# Side-chain changes in a nanobody modelled against Arabidopsis OGG1

Target, the DNA repair N-glycosylase/DNA lyase OGG1 of Arabidopsis thaliana: MKRPRPTSQPSISSTVKPPLSPPVTPILKQKLHRTGTPKWFPLKLTHTELTLPLTFPTGQTFRWKKTGAIQYSGTIGPHLVSLRQRPGDDAVSYCVHCSTSPKSAELALLDFLNAEISLAELWSDFSKKDPRFGELARHLRGARVLRQDPLECLIQFLCSSNNNIARITKMVDFVSSLGLHLGDIDGFEFHQFPSLDRLSRVSEEEFRKAGFGYRAKYITGTVNALQAKPGGGNEWLLSLRKVELQEAVAALCTLPGVGPKVAACIALFSLDQHSAIPVDTHVWQIATNYLLPDLAGAKLTPKLHGRVAEAFVSKYGEYAGWAQTLLFIAELPAQKTLLQSFSQPINKLDESAEVNETSCDTLKP

Starting nanobody (VHH): QVQLVESGGGLVQPGGSLRLSCAASGFTFSSYEMTWVRQAPGKGPEWIATIGTAGDTMRDDSTKGRFTISRDNAKNTLYLQMTSLKPEDTALYYCAKEGYSDYSDYEPFDYRGPGTQVTVSS

Predicted complex (target, then binder):
């Protein structure tokens, strides 16, 4: 392999202690309530704060499905929810198909959507700092950054390495099937994401038979490393929300299969690290075209990842990862087609950028 | 120098069959995952299937089992057997060498071939 593995670093919250025997803890099943006739309730989020096609099918999650012309569905912990967005209505609506309680599902949904962060305020600030952003924002409103469970986010992005969105989605569907089935919507099965313990019972060979290739080793290795963390791997991952971005990335890069881009994705989409910049081929091209033109033609390296991240933070501030997310979404084929129907296309038409954006792996977060 | 050269495309009637080949050179073929992708005019690339180093496969459901990916490591050749071809299968078909690195998030495809045209029409 041409890229060195991340070096081991002391964990910020880790005290490794090998278990002498398996813990004997009963697995408690939560009571789940299923709704045969779902009721729809408004979220207090307008179209400018949340636009479903600009948020869910954009490579930050692979567990949400389009389940209708204006509907997306997915799970948040034990809750199976749908979101619906009618073109003439101000507010996004939601319904709960399965939950521990309707109130818990609502709170989990608002937390998952980062609903306390005003996109209007962020985009106003970005537009003042960059008129190009202002032009995109007129046409691409409501592209939110989600707040995903860290374990769920980590496993999804381990599947993303050197991979295309269609294959990633199929791998993530397999992993999801290991968890508790919560219901079916529009021909899709929905599962609560499997626990770390459940993941630990899947062998490398089982993942390889499912078509994961070399990523099977990194998933099983990461699961094993997380199980060795004091207090459990979920607590260790959650603790990374409370440290500086650089420390969080360093800690994540100790896990098998986690490089700088995967670490930045996990940090941005699950660890409240709003300045994290997942640098891929498209983001690199944006950076060299508009922020760091002196690096045009250079090959992206882990060292240059830091320079790109610094350039975005210098331009857009503490929420630079949210600005970068919109710029990335603007390069997706669906959004490029929409933007070309206006008189001012994003980043001009580029034959190579279109190929890269749709080549099935350059859109991996 | 890595080279991937696709062949076996052409004009075929609906319901017909084709076997595409991808001759690989300039790298240790058996050490890399290999992928078939197609691109119709005016559309983005569409993933068809990937085959791993141990022969394990994953394929997109849109072809409904009509396409089978295989590899012959002794001949450094990747194959796509296509059956029951439909007009919507008309596209440029190319093979790609997947990148490999535990930590490489930057270059998901190391290399792709120029492709072979498949045209399905009556």
């Amino acid at each position: 392999m041409k890229r060195p593995r991340p070096t081991s670093q002391p964990s910020i919250s880790s005290t490794v202690k090998p278990p002498l025997s398996p813990p004997v803890t009963p697995i408690l099943k939560q009571k789940l309530h299923r709704t045969g006739t779902p009721k729809w309730f408004p979220l207090k989020l307008t179209h400018t704060e949340l636009t479903l096609p600009l948020t869910f099918p954009t490579g930050q999650t692979f567990r949400w499905k389009k389940t209708g012309a204006i509907q997306y569905s997915g799970t948040i912990g034990p809750h199976l929810v749908s979101l619906r967005q009618r073109p003439g209505d101000d507010a996004v609506s939601y319904c709960v198909h399965c939950s521990t309680s309707p109130k818990s599902a609502e709170l989990a949904l608002l937390d998952f959507l980062n609903a306390e962060i005003s996109l209007a305020e962020l985009w106003s600030d970005f537009s003042k700092k960059d008129p190009r952003f202002g032009e995109l924002a007129r046409h691409l409103r409501g592209a939110r950054v989600l707040r995903q469970d860290p374990l769920e986010c980590l496993i999804q992005f381990l599947c993303s390495s050197n991979n295309n969105i269609a294959r990633i989605t199929k791998m993530v569907d397999f992993v999801s099937s290991l968890g508790l089935h919560l219901g079916d919507i529009d021909g899709f099965e929905f599962h609560q994401f499997p626990s770390l313990d459940r993941l630990s019972r899947v062998s490398e060979e089982e993942f390889r038979k499912a078509g994961f290739g070399y990523r099977a080793k990194y998933i099983t290795g990461t699961v094993n490393a997380l199980q060795a963390k004091p207090g459990g791997g979920n607590e260790w991952l959650l603790s990374l929300r409370k440290v500086e971005l650089q420390e969080a990335v360093a800690a994540l890069c100790t896990l098998p299969g986690v490089g700088p881009k995967v670490a930045a994705c996990i940090a941005l989409f699950s660890l409240d690290q709003h300045s994290a910049i997942p640098v891929d081929t498209h983001v690199w091209q944006i950076a060299t075209n508009y922020l760091l033109p002196d690096l045009a033609g250079a090959k992206l390296t882990p060292k240059l990842h830091g320079r790109v991240a610094e350039a975005f933070v210098s331009k857009y501030g503490e929420y630079a990862g949210w600005a970068q997310t919109l710029l990335f979404i603007a390069e997706l084929p669906a959004q490029k087609t929409l933007l070309q129907s206006f008189s001012q296309p994003i980043n001009k038409l580029d034959e190579s950028a279109e190929v890269n954006e749709t080549s099935c792996d350059t859109l991996k977060p | 120098q890595v080279q991937l050269v696709e062949s076996g495309g052409g004009l075929v009637q609906p319901g017909g069959s084709l076997r595409l080949s991808c001759a690989a050179s300039g790298f240790t073929f058996s050490s890399y995952e290999m992928t078939w992708v197609r691109q119709a005019p005016g559309k983005g690339p569409e993933w068809i299937a990937t085959i791993g180093t141990a022969g394990d496969t994953m394929r997109d459901d849109s072809t409904k089992g009509r396409f089978t990916i295989s590899r012959d490591n002794a001949k450094n050749t990747l194959y796509l057997q296509m059956t029951s071809l439909k007009p919507e299968d008309t596209a440029l078909y190319y093979c790609a060498k997947e990148g490999y690195s535990d930590y490489s998030d930057y270059e998901p495809f190391d290399y792709r071939g120029p492709g072979t045209q498949v045209t399905v029409s009556s």

In the starting model, binder E33 formed salt bridges with target R167 and R215, and binder D61 with target K170. Binder W47, T50 and M58 lay against the helix bearing target R167 and K170, while CDR3 reached target N162, V262, K299, L300 and H305. All structures and binding effects are model predictions, and experiments might show otherwise. Numbering is sequential along each chain and follows no antibody scheme. Each variant was made from, and compared with, the best design so far, called the incumbent.

(1) Y103S removed a CDR3 ring that only grazed target P260. The predicted effect on binding was probably unfavorable, and the starting design was kept. The binder shifted, with serine brushing target G259 and P260. Such marginal contacts did not explain the result.

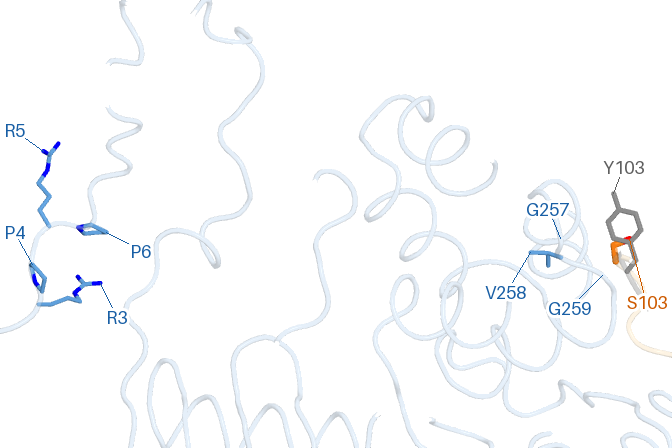
Y103S near target R3 to P6 and G257 to G259, with the old side chain gray, the new one orange and target residues blue. Throughout, dashed lines are the polar contacts of just the one model drawn; the text follows the consensus of the predictions, so the two can differ.

(2) Y103S/Y106W paired that serine with a larger ring at CDR3 position 106, where tyrosine had rested on target L300 and H305. The resulting binder was predicted to be about as tight as the incumbent, which stayed. W106 lay against target K261, D280 and H305, and its broader surface may have offset any cost of the serine.

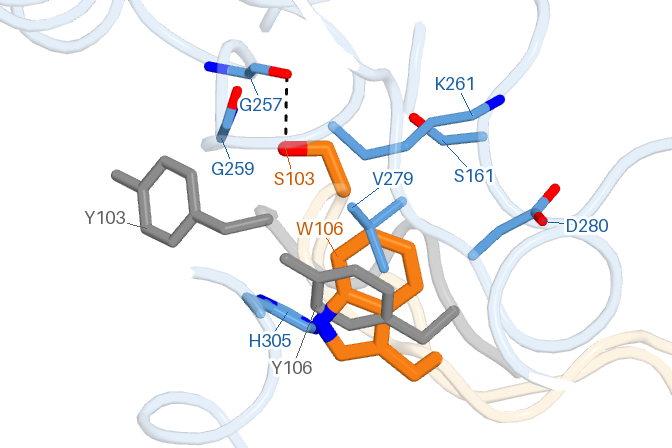
Y103S/Y106W with target S161, G259, K261, D280 and H305.

(3) Y103S/F109W combined the serine with a change to CDR3 F109, which had contacted target S359 and D361. Set against the incumbent, its computed binding was superior, and both changes were kept. In a shifted pose, W109 met target N164, S103 grazed target N162, and binder E107 hydrogen-bonded to target T281. Since Y103S alone had not helped, the tryptophan probably drove the gain.

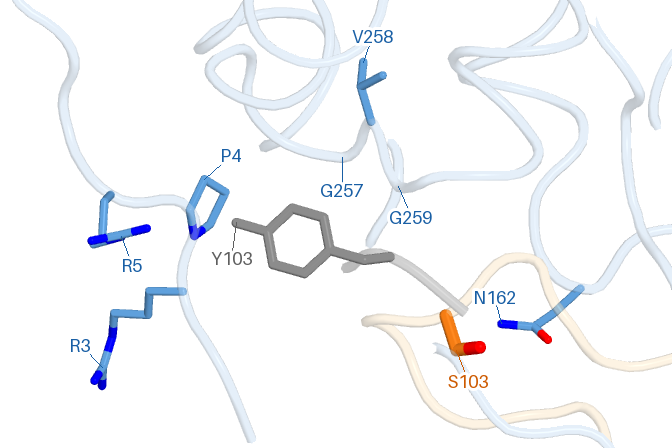
Y103S with target R3 to R5, N162 and G257 to G259.

(4) T63V/S103F/S104D altered a framework threonine without steady target contact and two CDR3 serines that skimmed target N162 and K261, respectively. Carrying these changes, the modelled complex appeared less stable, and the variant was dropped. F103 reached target M1, T301, P302 and H305, but the binder moved and its E107 lost target T281, which D104 only brushed. That loss may have outweighed the new packing.

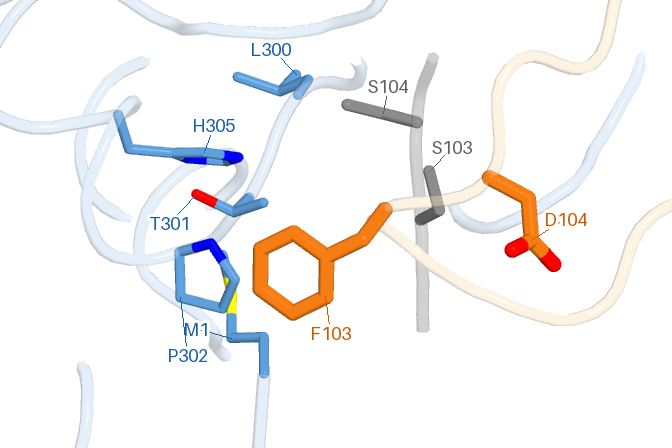
S103F/S104D with target M1, L300 to P302 and H305, the old binder laid onto the new pose.

(5) K97R/W109F exchanged a CDR3 lysine that made no lasting target contact and shrank the ring lying on target N164. The variant was predicted to be a far worse binder than the incumbent and was discarded. The pose moved, and neither new residue held the target. This particular arrangement may have relied on tryptophan, although the two changes were not separated.

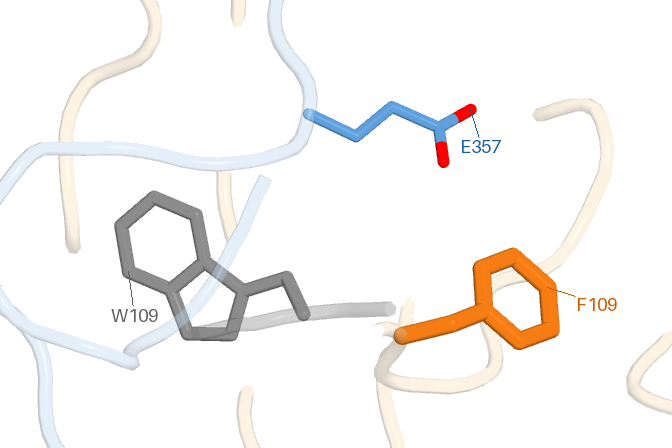
W109F with target E357, the old binder laid onto the new pose.

(6) E98Q/S103F replaced two CDR3 residues that each lightly touched target N162. The predicted effect was strongly favorable, and the variant became the incumbent. Q98 hydrogen-bonded to the backbone of target N162, and F103 settled against target D280, L300, T301, P302 and H305. In the new pose, binder S104 bonded to target K261, and binder D105 to target N163 and T281. Unlike charged glutamate, glutamine can donate a hydrogen bond. Because S103F had also appeared in variant 4, its value probably depended on how its neighbors seated the loop.

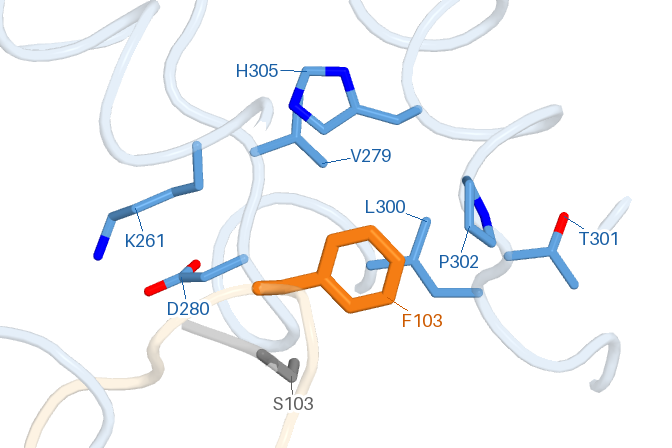
S103F with target D280, L300 to P302 and H305, the old binder laid onto the new pose.

(7) R59Y/T63V/K97R/Y100H/W109F spanned CDR2, the framework and CDR3. The R59 backbone had bonded to target K170, Y100 had rested on target Y214 and W109 on target N164, while T63 and K97 lacked steady contacts. The resulting binder was predicted to be slightly tighter, and all five changes were retained. Y59 and H100 made only glancing contacts, F109 kept target N164, and binder E107 gained a hydrogen bond to the backbone of target I165. K97R/W109F, costly in variant 5, was thus tolerated here, perhaps because CDR3 now had other anchors.

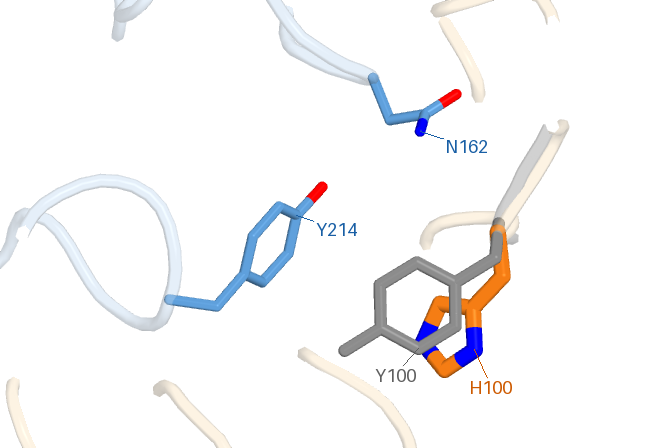
Y100H with target N162 and Y214.

(8) S104D added a charge where serine lay against target S161 and bonded through its backbone to target K261. Computed binding was indistinguishable from that of the incumbent, which stayed. D104 kept both contacts, hydrogen-bonded to target S161 and touched target V262. Binder F103 lost target H305, however, and binder Y106 lost target H282, so gains and losses may have cancelled.

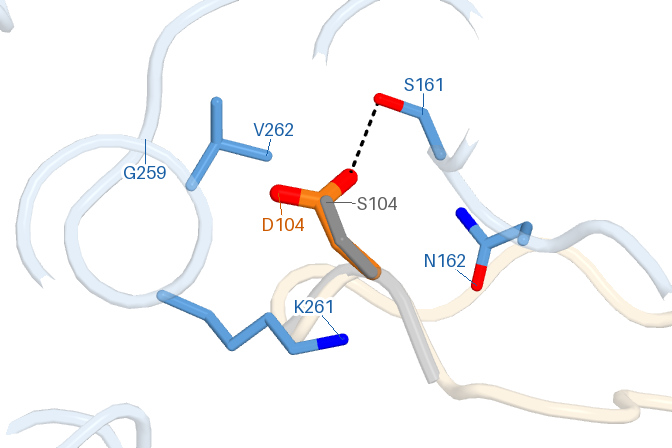
S104D with target S161, N162, K261 and V262.

(9) M58L/D105R/D110R altered CDR2 M58, which contacted target R167, K170, M171 and G211, and two CDR3 aspartates. D105 had hydrogen-bonded to target N162, N163 and T281, despite lying near the acidic target D280, whereas D110 had no steady partner. The modelled complex appeared less stable, and the variant was dropped. In a shifted pose, L58 lost target M171 and G211, and R105 kept a bond to target T281 but lost those to N162 and N163. R110 reached target E351 to A353, apparently without making up for these losses.

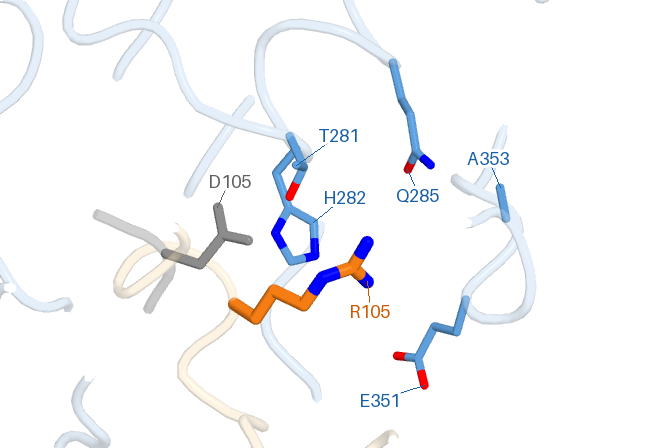
D105R with target T281, H282, Q285, E351 and A353, the old binder laid onto the new pose.

(10) M58Q/F103K/P108W replaced the same methionine, the ring lying against target D280, L300 to P302 and H305, and a CDR3 proline on target N162 and N163. The variant was predicted to be a far worse binder and was rejected. Q58 bonded to target R167 but lost K170 and M171, and K103 left the ring's site. W108 added contacts with target N164, T362 and L363 as the binder moved. Lost hydrophobic packing and lost proline rigidity were both plausible causes.

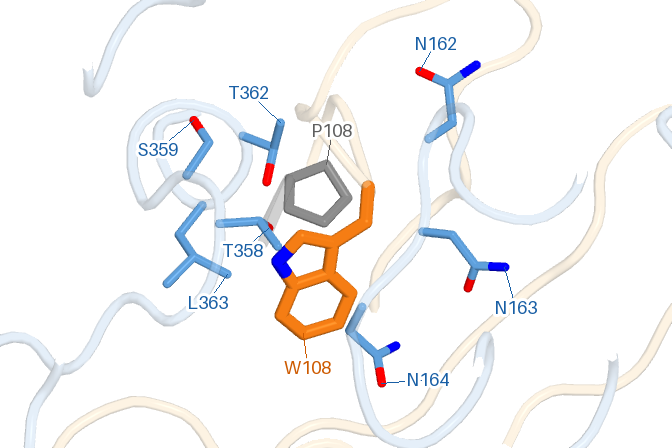
P108W with target N162 to N164, T362 and L363.

(11) T35N/V63T/S104G changed CDR1 and framework residues without steady contacts and removed the side chain resting on target S161. The predicted effect was unfavorable, and the incumbent stayed. N35 grazed target N164 and G104 kept the backbone bond to target K261. However, the pose moved, binder F103 lost target D280 and L300, and binder D105 lost a bond to target T281. Position 35 usually faces into the VHH fold, so asparagine might have disturbed the support for CDR3, though it was not tested alone.

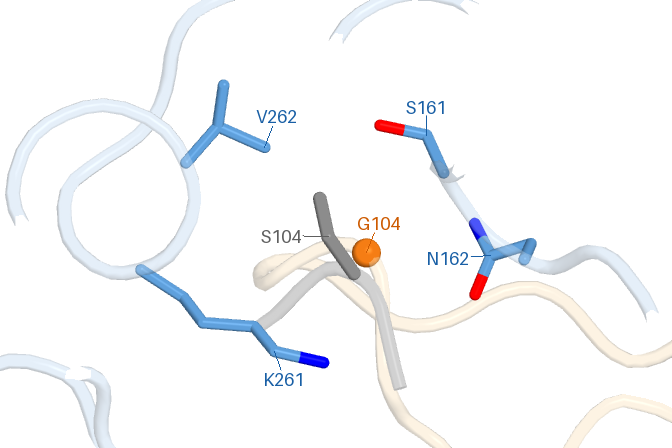
S104G with target S161, N162, K261 and V262.

(12) H100Q/D102E/S104G lay wholly in CDR3, where H100 brushed target N162, D102 had no steady partner and S104 contacted target S161 and K261. The resulting binder was predicted to be slightly tighter and became the incumbent. Q100 still brushed target N162, E102 just reached target P302, and G104 preserved the bond to target K261. The contacts explained little, although glycine may have eased the turn of the loop.

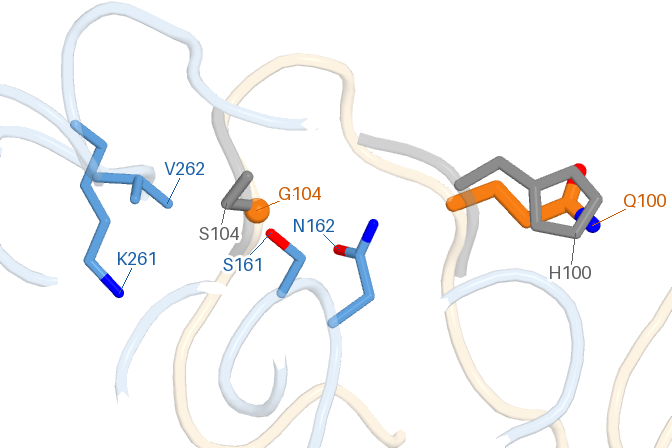
H100Q/S104G with target S161, N162, K261 and V262.

(13) G99A/Q100H changed adjacent CDR3 residues that both skimmed target N162. Set against the incumbent, the variant showed equivalent computed binding and was not adopted. A99 remained marginal and H100 met target Y214, while binder F103 lost target D280, possibly an even trade.

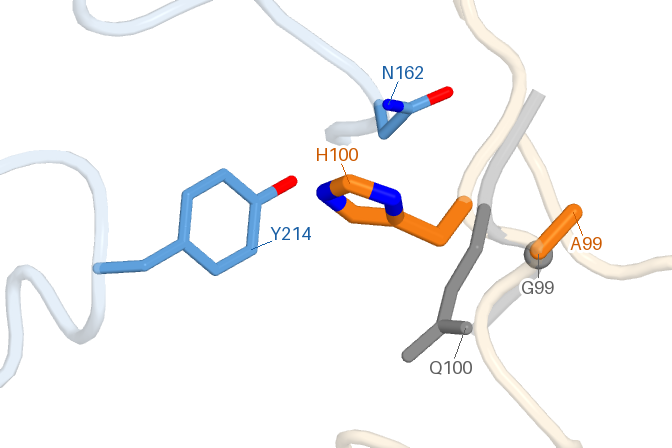
G99A/Q100H with target N162 and Y214.

(14) V63T restored the original framework residue at a position without steady target contact. The modelled complex appeared as stable as the incumbent, which was kept. Threonine likewise found no partner. Although some contacts changed elsewhere, these similarly shaped side chains seemed interchangeable.

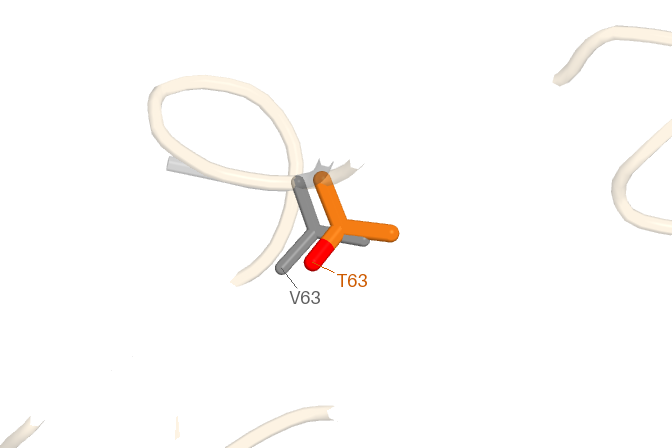
V63T, with no target residue close enough to be drawn.

(15) G52S/V63T/Y111V altered CDR2, framework and CDR3 residues, none in lasting contact with OGG1. The variant was predicted to be as good a binder as the incumbent and was not carried forward. S52 only grazed target G213, and T63 and V111 remained unengaged. Binder D56 exchanged a bond to target G213 for packing against target R208, suggesting little net gain.

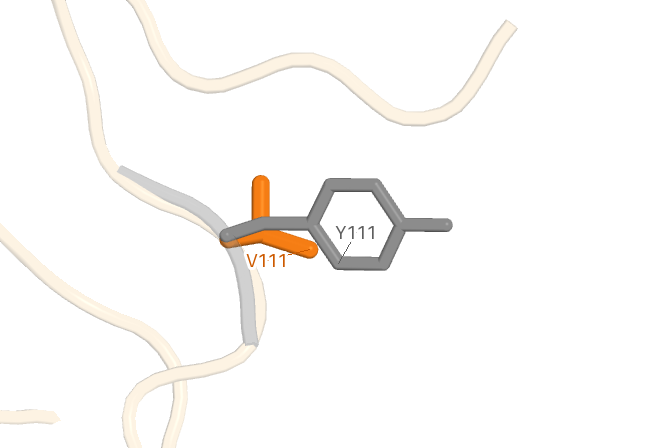
Y111V, with no target residue close enough to be drawn.

(16) G52T/V63T/Y106F changed two of those unengaged positions and removed the hydroxyl of Y106, which rested on target F328 and bonded through its backbone to target D280 and H282. The predicted effect was favorable, and all three changes were kept. T52 lay against target G211 and G213, while F106 nestled among target F62, I165, I168 and F328 and kept the bond to D280. This nonpolar pocket probably suited a ring with no hydroxyl to bury, and threonine offered more packing surface than glycine or serine. V63T alone had been neutral, but the other two changes could not be separated.

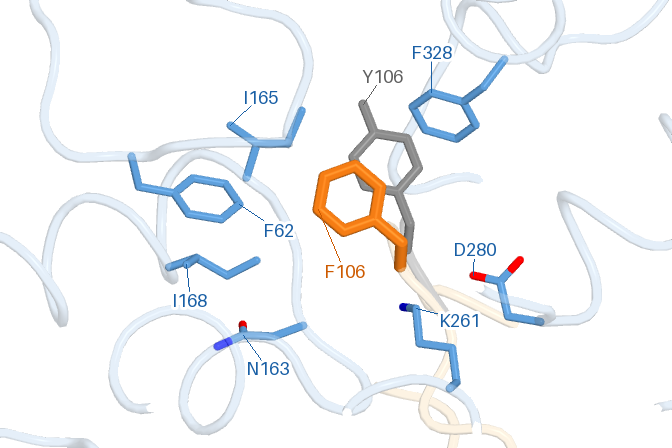
Y106F with target F62, I165, I168, D280 and F328.

(17) T52G/T63V/F103W removed the side chain on target G211 and G213, exchanged the noncontacting residue 63, and enlarged the ring on target D280, L300 to P302 and H305. The resulting binder was predicted to be slightly looser and was dropped. W103 touched the same residues as phenylalanine, whereas G52 made no steady contact and binder E102 lost target P302. Lost threonine packing was a plausible cause, though a cost from tryptophan could not be excluded.

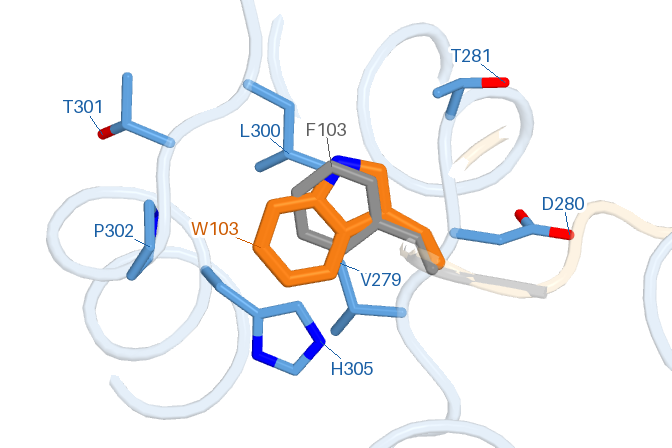
F103W with target D280, L300 to P302 and H305.

(18) K64E/Y111V reversed a framework charge and shortened a CDR3 side chain, neither of which had steadily touched OGG1. Computed binding was indistinguishable from that of the incumbent, which stayed. E64 formed a salt bridge with target K170, and V111 remained unengaged. The bridge may have added little because binder D61 already paired with that lysine.

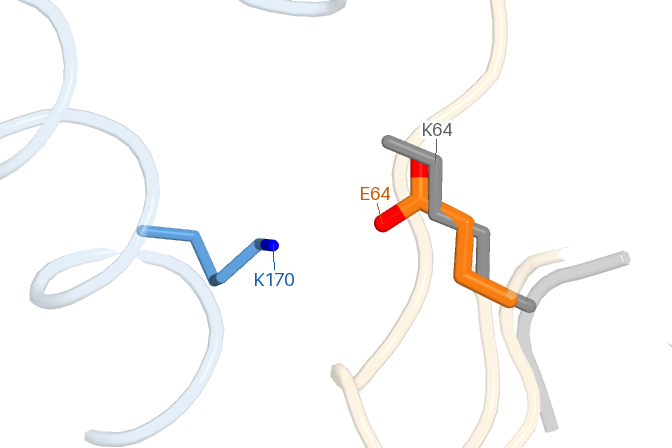
K64E with target K170.

(19) F103L/D110H/Y111Q replaced the ring spanning target D280, L300 to P302 and H305, along with two CDR3 residues lacking steady partners. The modelled complex appeared about as stable as the incumbent, and the changes were not kept. L103 retained only target L300, while H110 bonded to the backbone of target K364 and P365, and binder Q39 met target D361 and T362. These contacts with the target's C-terminal end may have compensated for the reduced packing.

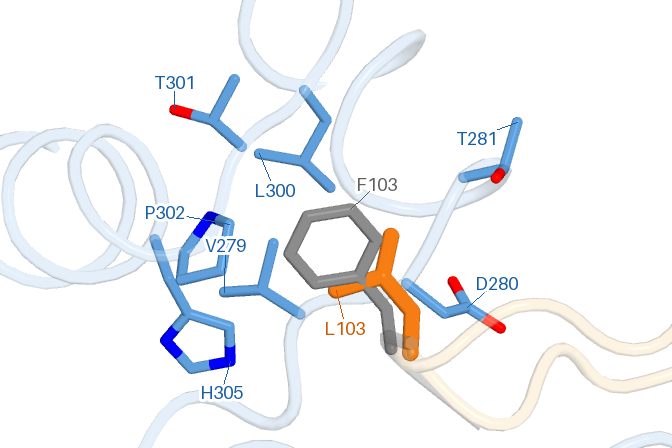
F103L with target D280, T281, L300 to P302 and H305.

The best design overall was variant 16, which differed from the start by G52T/R59Y/K97R/E98Q/Y100Q/D102E/Y103F/S104G/Y106F. It was predicted to bind far better than the starting nanobody, and its interface was modelled with confidence.

Final sequence: QVQLVESGGGLVQPGGSLRLSCAASGFTFSSYEMTWVRQAPGKGPEWIATITTAGDTMYDDSTKGRFTISRDNAKNTLYLQMTSLKPEDTALYYCARQGQSEFGDFEPFDYRGPGTQVTVSS

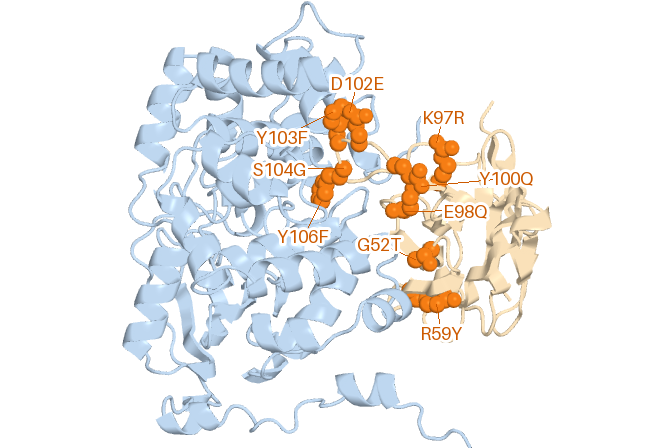
The whole final complex, with the target pale blue, the binder pale orange and side chains that differ from the start as orange spheres.

Taken together, the predictions favored a binder that held two neighboring surfaces. On the basic surface, acidic binder residues at 33 and 61 paired with target R167, R215 and K170, supported by packing from binder W47, T50 and M58. A small branched side chain, threonine, at binder position 52 covered target G211 and G213.

On the other surface, CDR3 followed the target's N162 to N164 loop, largely through backbone hydrogen bonds. The favored binder residues were an amide at 98, glycine at 104, aspartate at 105 for target T281, glutamate at 107 for the backbone of target I165, proline at 108 and an aromatic ring at 109. Phenylalanine suited both position 103, against target L300 to H305, and position 106, in the pocket lined by target F62, I165, I168 and F328. Most of these preferences rested on combined changes or on modelled contacts alone.

The predictions disfavored combinations that replaced binder M58 while placing a positive charge at 103 or 105, as well as the one containing T35N. Tryptophan at 103 and a further acid beside target K170 showed no advantage. New contacts were generally not expected to help when they came at the expense of the packing and hydrogen bonds that seated CDR3.